Researcher: How does a small helical binder cover exposed hydrophobic side chains when charged and polar groups lie all around them? That is the problem at this site on a DUF2262 domain-containing protein from unclassified Lachnospiraceae.

The target sequence is MDIISESQYIFEKQAFKKLLIDARMHEIVYAETFSLIFYNKYPENDWMPKKMHLIIDAPFWVGDKSNWEKLIQEEGIIEMKDNMIAYELANIRYHNLIGVQKIDFLEKYLCIFLEGEKVLSIAYDNESDYAWILEDDKDLQERVIVGCDGIRIFSRNIPVDAI

The starting minibinder, 66 residues long, is DLDRVLEAAKEAIRAAEARFSDGRERWDYFRQPMDALSREDRDDEDAQLLFEALFEKVADQWGVSL

Predicted structure:
């Protein structure tokens, strides 16, 4: 697994934010793991996809920002059982609280803040090859960002003028 | 913030590509506003890291050796 430079890491975080800010989490897929499908109705340019998949293979927590703020102060990795994640995601979707408002890359988590003070918190602490993958539905070589063990992100060939 | 740096880079790229077809000429034109902006943000460590990444990517895009 490739380690990217600190300068490239800063760029990749901005790219991730540009891909998801103001997108809407319309679909939730649960099979062996959770996948969240985000739609951007009005992409800024031709490179920006209308549809992105966030594939999650790491400890995952969903809930209210106020509770999240308390939990991240505790030692250990915050997570939920799959049935509780499904419940919280269904509730978010049902109330249409699906717009992405903010994204934070913390030391231990990728955090996606949605409408209604809702937070998705994905740990980097994972025993598999990756914690999460952000990709579109097409050929994956051009628009893939991968979160790995630790706080690393890498992608292929994101052009500066696209973001 | 970092959004400001990114937007400035996008504008500088578009301006250079509109004026020149040669990679070195594009680069020289692009660097003028970007170097000025980098000096304004010289004490911002994250901004400096972003400038470094942007310069590498843009140079590669236009076939310029750094």
């Amino acid at each position: 697994m490739d380690i990217i430079s600190e300068s490239q890491y800063i760029f990749e975080k901005q790219a991730f934010k540009k891909l998801l800010i103001d997108a809407r989490m319309h679909e939730i897929v649960y099979a062996e793991t959770f996948s969240l499908i985000f739609y951007n109705k009005y992409p800024e340019n031709d490179w920006m996809p209308k549809k992105m998949h966030l594939i999650i293979d790491a400890p995952f927590w969903v809930g209210d920002k106020s509770n999240w703020e308390k939990l991240i102060q505790e030692e250990g990795i915050i997570e939920m059982k799959d049935n509780m994640i499904a419940y919280e995601l269904a509730n978010i979707r049902y109330h249409n609280l699906i717009g992405v408002q903010k994204i934070d890359f913390l030391e231990k988590y990728l955090c996606i803040f949605l409408e209604g003070e809702k937070v998705l918190s994905i740990a980097y602490d994972n025993e598999s090859d990756y914690a999460w993958i952000l990709e579109d539905d097409k050929d994956l070589q051009e628009r893939v960002i991968v979160g790995c063990d630790g706080i690393r992100i890498f992608s292929r060939n994101i052009p500066v003028d696209a973001i | 913030d970092l959004d400001r740096v990114l937007e400035a880079a996008k504008e500088a790229i578009r301006a250079a590509e509109a004026r020149f077809s040669d990679g070195r000429e594009r680069w020289d034109y692009f660097r003028q506003p970007m170097d000025a902006l980098s000096r304004e943000d010289r004490d911002d460590e994250d901004a400096q890291l972003l400038f470094e990444a942007l310069f590498e990517k843009v140079a590669d895009q236009w076939g310029v050796s750094l």

Modeller: Every structure and outcome here is computed, and none rests on a binding measurement. The target offers Ile10, Phe11, Val160 and Ile163 amid polar residues such as Ser7, Gln8 and Gln14 and acids such as Glu6, Glu12 and Asp161. The binder faces them with helices 1 and 3. Each mutant carries substitutions in the binder and is compared with the template, the best design so far.

Researcher: What does Leu49Arg do in helix 3?

Modeller: Computed binding goes down. Leu49 lies against target Glu6, Ser7 and Ile10, whereas the mutant has no reliable predicted placement. Arginine might in principle pair with that glutamate, but giving up a nonpolar cover for Ile10 probably costs more.

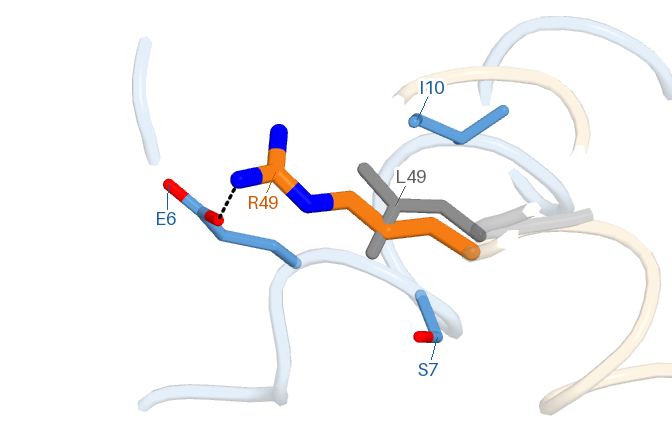
Leu49Arg beside target Glu6, Ser7 and Ile10, with the old side chain gray, the new one orange and the target's residues blue. Only one of the repeated predictions is pictured each time, with dashes for its possible hydrogen bonds; a bond that most other predictions lack is treated as absent in the text.

Researcher: And Lys57Gln, further along that helix?

Modeller: This mutant ranks worse. Lys57 rests on target Phe11 and Val160, presumably through its hydrocarbon stem. Glutamine is shorter and puts a polar amide nearer that patch, which may be unfavorable, but its docking is too uncertain to tell.

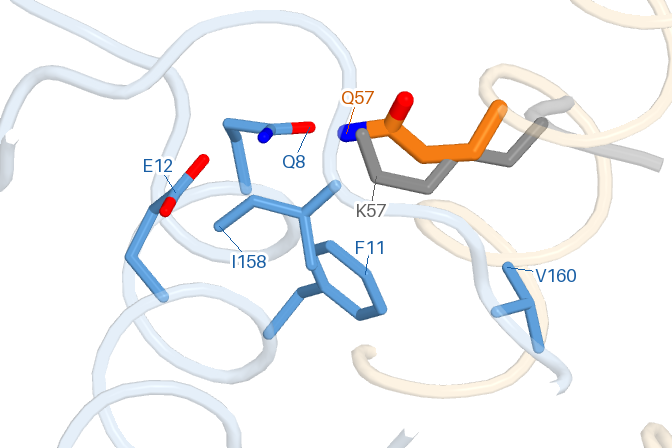
Lys57Gln with target Gln8, Phe11, Glu12, Ile158 and Val160.

Researcher: How does Leu54Val fare?

Modeller: The modelled interface improves, and this becomes the template. Leu54 touches target Phe11 and Val160, while valine touches only Val160. Binder Lys10 also loses its packing against target Ile163. A smaller side chain might let the helix settle more comfortably, but the contacts themselves do not explain the gain.

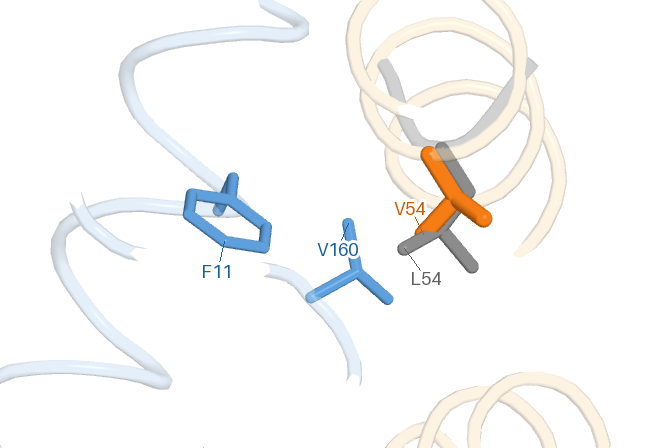
Leu54Val next to target Phe11 and Val160.

Researcher: What about Leu6Met in helix 1?

Modeller: It ranks about level, so the template keeps leucine. Leu6 contacts target Gln14 and Ile163, and the more flexible methionine contacts Phe11 and Ile163. Elsewhere, binder Asp3 and Lys57 gain hydrogen bonds to target Gln14 and Gln8 respectively, and binder Lys10 forms a salt bridge with target Glu44. Such exposed pairs compete with water, which may be why they bring no net benefit.

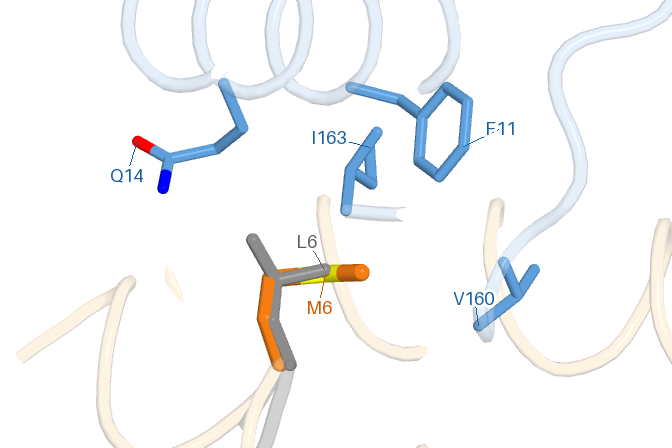
Leu6Met among target Phe11, Gln14, Val160 and Ile163.

Researcher: What happens with Leu50Ala in helix 3?

Modeller: The mutant is expected to be a much weaker binder. In the template, Leu50 sits against target Ile10, Phe11 and Gln14. With alanine, no dependable binding mode emerges. A methyl group probably cannot fill the space that leucine occupies over these side chains.

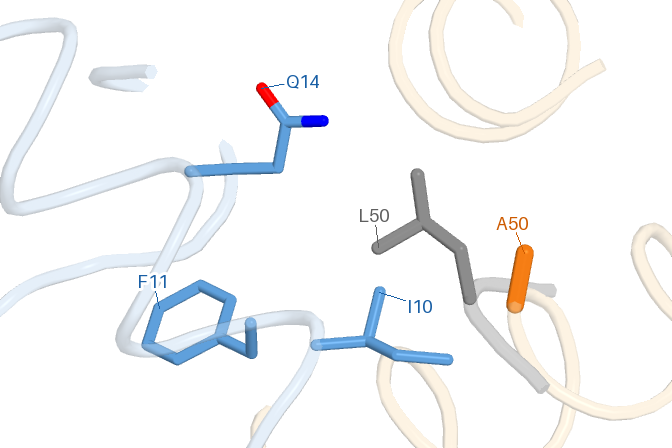
Leu50Ala facing target Ile10, Phe11 and Gln14.

Researcher: And Lys57Gly, which removes a side chain altogether?

Modeller: Computed binding is essentially unchanged, and the template stays. The lysine's packing on target Phe11 and Val160 gives way to a glancing contact with Val160. That suggests the packing contributes little in this template. The glutamine result may therefore reflect the amide itself, or the earlier background with Leu54, more than the loss of lysine.

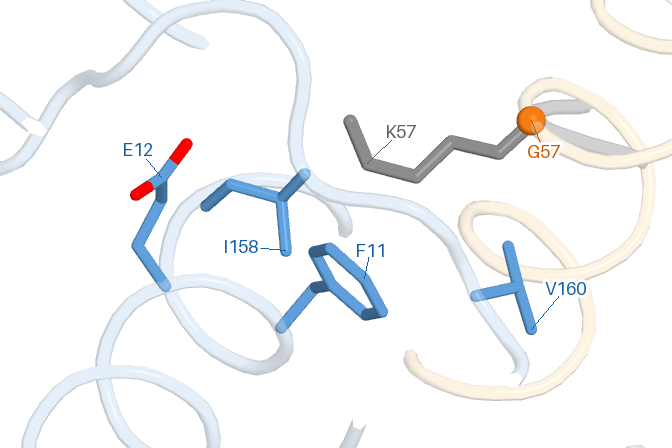
Lys57Gly with target Phe11, Glu12, Ile158 and Val160.

Researcher: What comes of Leu6Met/Arg14Asn, both in helix 1?

Modeller: The pair scores about the same as the template and is not kept. Met6 retains leucine's contacts with target Gln14 and Ile163 and adds Phe11. Binder position 14 only grazes target Asp161, whether it holds arginine or asparagine. The links from binder Asp3 to target Gln14 and from binder Lys10 to target Glu44 reappear. Since Leu6Met alone is also neutral, Arg14 seems to matter little.

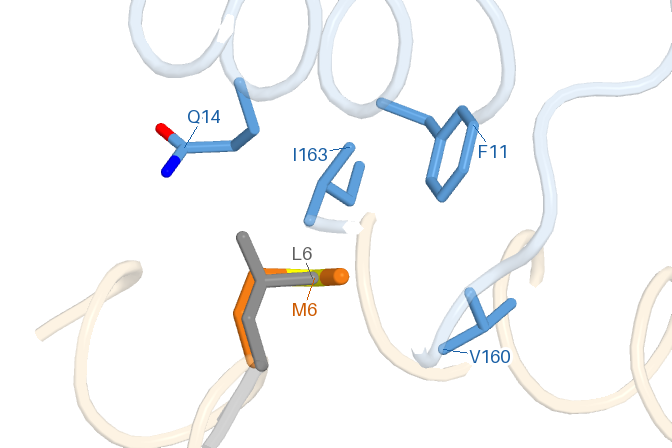
The Leu6Met substitution of Leu6Met/Arg14Asn, with target Phe11, Gln14, Val160 and Ile163.

Researcher: How about Lys57Arg/Gln61Arg in helix 3?

Modeller: Computed binding goes up, and both arginines enter the template. Arg57 keeps the lysine's packing on target Phe11 and Val160, and adds a salt bridge with Glu12 and hydrogen bonds to Gln8 and the backbone of Ile158. Gln61 has no lasting partner, but Arg61 pairs with target Asp161. Binder Leu6 also reaches target Phe11, while binder Ala53 packs against target Gln8 and binder Glu56 hydrogen-bonds to it.

Arginine's flat, charged tip can donate hydrogen bonds in several directions, which plausibly suits this acidic rim. The two substitutions arrive together, however, so neither can take the credit alone.

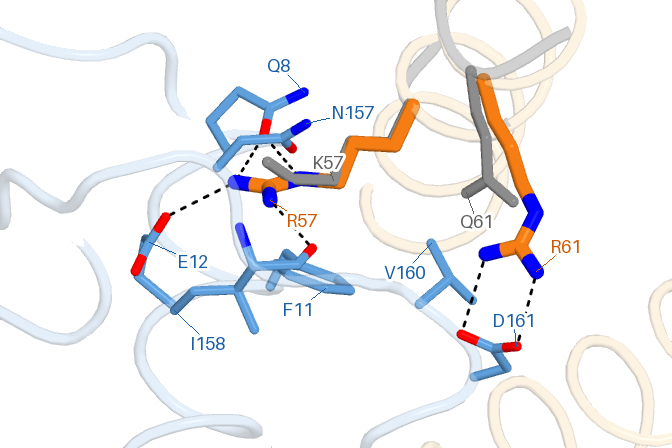
Lys57Arg/Gln61Arg with target Gln8, Phe11, Glu12, Asn157, Ile158, Val160 and Asp161.

Researcher: What does Leu66Gln do in the loop at the binder's C-terminus?

Modeller: It scores above the template and replaces it. Neither leucine nor glutamine makes a persistent contact with the target, so the interface offers no explanation. A polar residue may simply suit a chain end better.

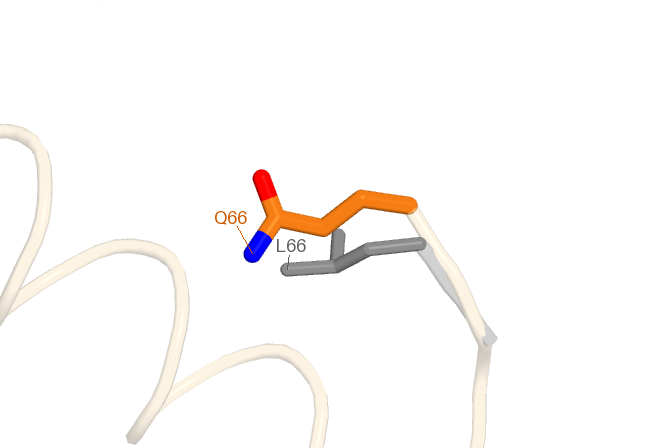
Leu66Gln, with no target residue near enough to be drawn.

Researcher: And Leu2Thr, at the start of helix 1?

Modeller: The modelled interface deteriorates. Leu2 leans on target Gln14, which the shorter, more polar threonine hardly reaches. Even a glutamine offers methylene groups to pack against, and leucine seems to make use of them.

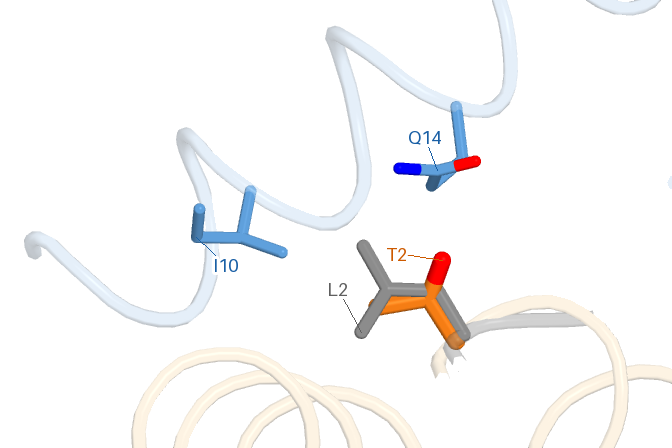
Leu2Thr near target Ile10 and Gln14.

Researcher: What is the outcome for Leu50Lys?

Modeller: Computed binding falls steeply. Leu50 covers target Ile10 and Phe11, and the lysine mutant cannot be placed on the target with any certainty. Lysine has the length that alanine lacks, but it would bring a charge against nonpolar side chains, where shedding its water is probably costly.

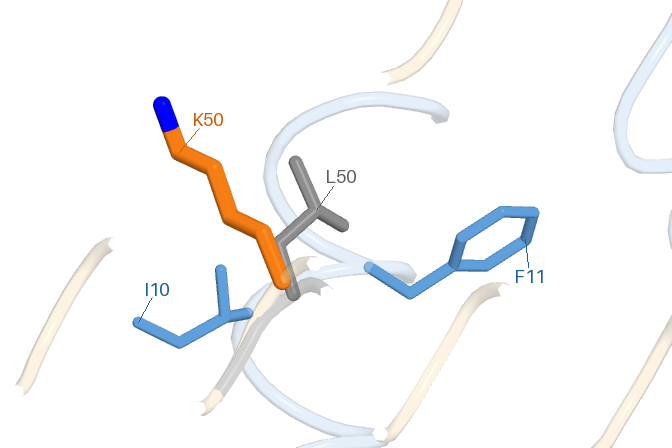
Leu50Lys laid onto the earlier design's pose, beside target Ile10 and Phe11.

Researcher: And Leu50Ile, an isomer of the same residue?

Modeller: It ranks far worse. Isoleucine merely brushes target Ile10 and loses Phe11, and binder Ala53 comes away from target Gln8. Size and hydrophobicity are conserved, so shape is the likely cause: isoleucine branches next to the backbone, while leucine carries its fork further out. Taken with alanine and lysine, this suggests the position needs nonpolar bulk at just that distance from the helix.

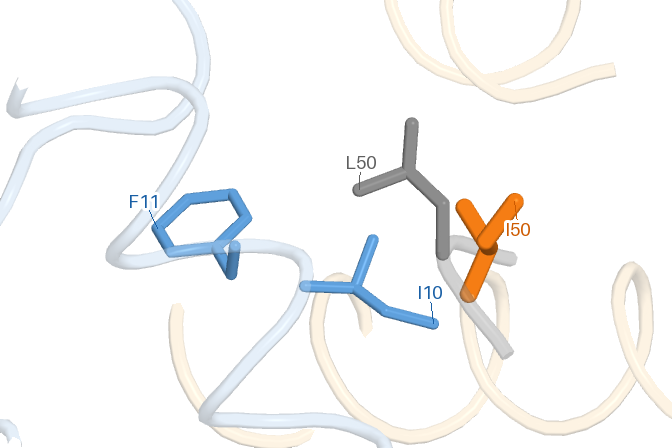
Leu50Ile opposite target Ile10 and Phe11.

Researcher: How does Glu56Leu in helix 3 compare?

Modeller: A weaker binder is expected. Glu56 accepts a hydrogen bond from target Gln8, which leucine cannot do, and leucine finds no stable contact of its own. Binder Ala53 shifts from target Gln8 to Phe11, and binder Leu50 picks up target Gln14. That new packing apparently fails to make up for the lost hold on Gln8.

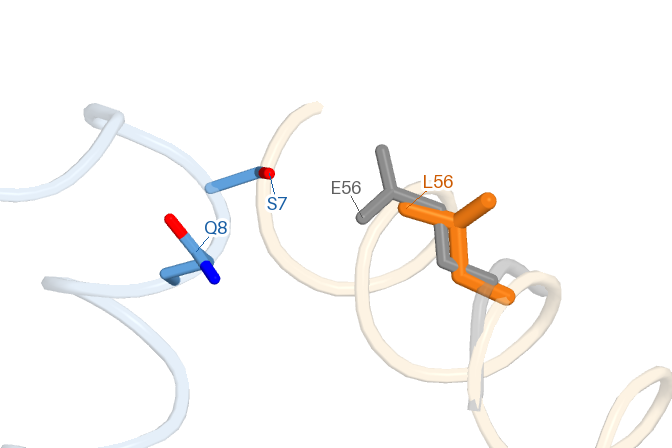
Glu56Leu alongside target Ser7 and Gln8.

Researcher: What about reversing a charge with Arg57Glu?

Modeller: The mutant scores far below the template. Of the arginine's partners on the target, Gln8, Phe11, Glu12, Ile158 and Val160, glutamate keeps only Val160. Binder Ala53 and Glu56 also lose target Gln8, and binder Val58 loses target Val160. A carboxylate cannot donate the hydrogen bonds and is probably repelled by target Glu12. Because glycine is tolerated in place of the earlier lysine, the damage may come from adding an acid as well as from removing arginine.

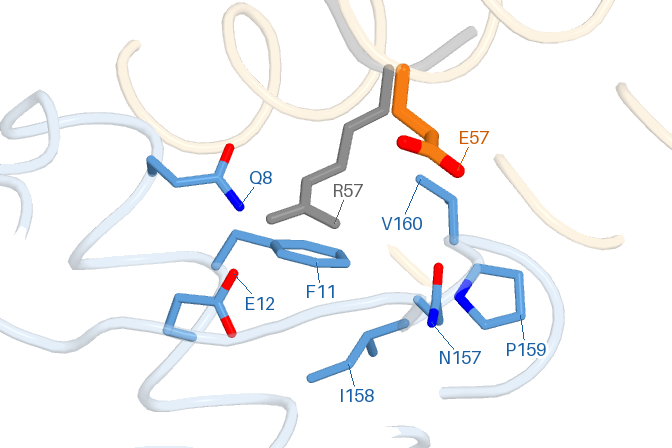
Arg57Glu with target Gln8, Phe11, Glu12, Asn157, Ile158, Pro159 and Val160.

Researcher: What does Lys10Val do in helix 1?

Modeller: The modelled interface deteriorates sharply. In this template, binder Lys10 lies along target Asp161 and Ile163 and hydrogen-bonds to the backbone of Ile163, the last residue of that chain. Valine retains only the Asp161 contact, and binder Val58 slips off target Val160. The lysine does sit near the like charge of target Lys18, but its reach and its amino group seem to outweigh that drawback.

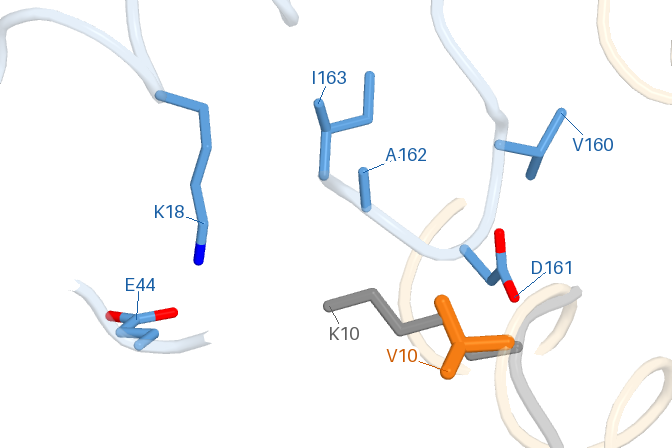
Lys10Val with target Lys18, Glu44, Val160, Asp161, Ala162 and Ile163.

Researcher: And Glu52Ile in helix 3?

Modeller: Computed binding holds steady, so glutamate stays. Both side chains rest against target Ser7. The contact appears to need neither a charge nor extra hydrophobicity.

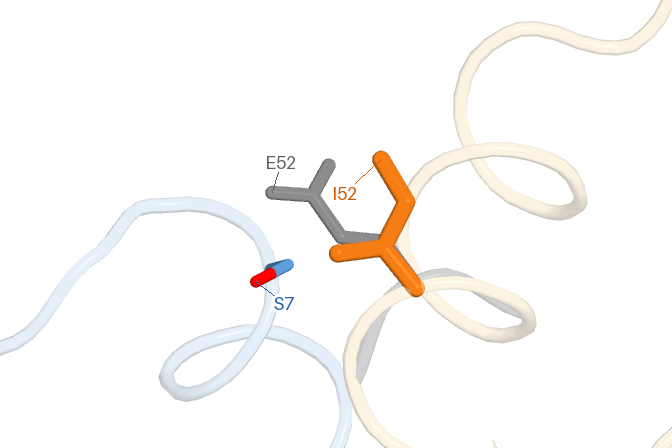
Glu52Ile beside target Ser7.

Researcher: How does Glu56Ile turn out?

Modeller: It ranks worse than the template. As with leucine, the hydrogen bond to target Gln8 disappears, the new side chain has no regular partner, and binder Ala53 trades target Gln8 for Phe11. Two differently branched residues behave alike, which points to the missing polar group as the cause.

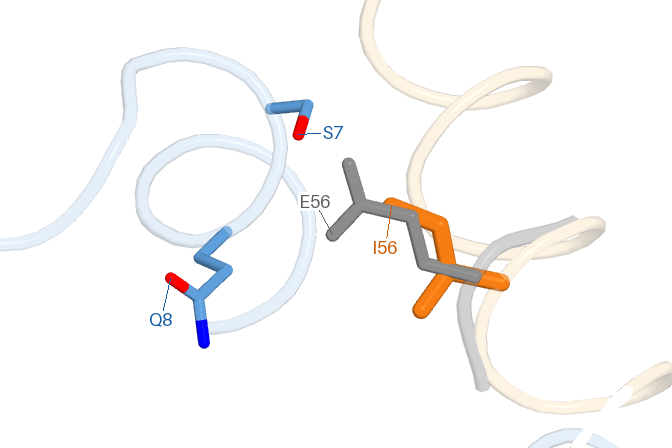
Glu56Ile near target Ser7 and Gln8.

Researcher: What about Leu2Tyr/Lys10Leu in helix 1?

Modeller: This is expected to be a far weaker binder. The template has Leu2 on target Gln14 and Lys10 against target Asp161 and Ile163, while the mutant has no trustworthy docked arrangement. Leucine, like valine, cannot supply the lysine's hydrogen bond, so that loss is a plausible cause. The bulky tyrosine may contribute too, and this mutant cannot separate the two effects.

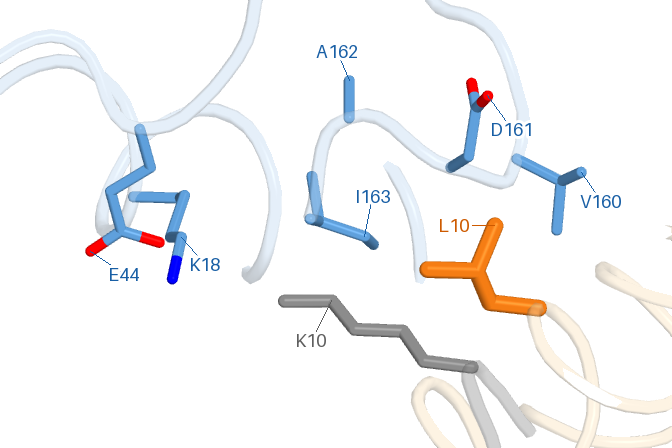
The Lys10Leu substitution of Leu2Tyr/Lys10Leu, with target Lys18, Glu44, Val160, Asp161, Ala162 and Ile163.

Researcher: Which design is best overall?

Modeller: The one carrying Leu54Val/Lys57Arg/Gln61Arg/Leu66Gln. It ranks far better than the starting design, and its interface is predicted with confidence.

Its sequence is DLDRVLEAAKEAIRAAEARFSDGRERWDYFRQPMDALSREDRDDEDAQLLFEAVFERVADRWGVSQ

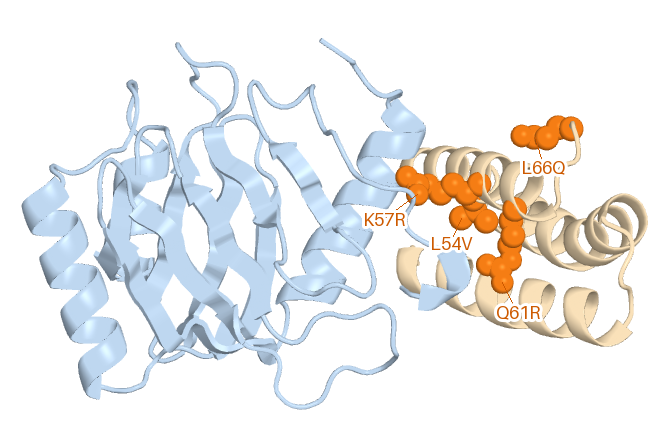
The whole final complex, with the target pale blue, the binder pale orange and the side chains that differ from the start as orange spheres.

Researcher: So what does this target want from a binder?

Modeller: The predictions favor a closely fitted nonpolar center. Binder Leu50 belongs on target Ile10 and Phe11, with Leu49 beside it and the smaller Val54 on target Val160. In helix 1, Leu2 is preferred to threonine against target Gln14, and position 6 accepts leucine or methionine.

Around that center, they favor long polar side chains with specific partners. Binder Lys10 reaches the backbone of target Ile163, binder Glu56 holds target Gln8, and binder Arg57 and Arg61, favored as a pair, meet target Glu12 and Asp161. Binder positions 14 and 52 look more permissive, and glutamine is preferred to leucine at 66 for reasons the contacts do not reveal.

The predictions argue against shrinking, charging or rebranching binder Leu50, putting arginine at 49 or an acid at 57, and replacing Lys10 or Glu56 with branched hydrophobic residues that cannot form their hydrogen bonds.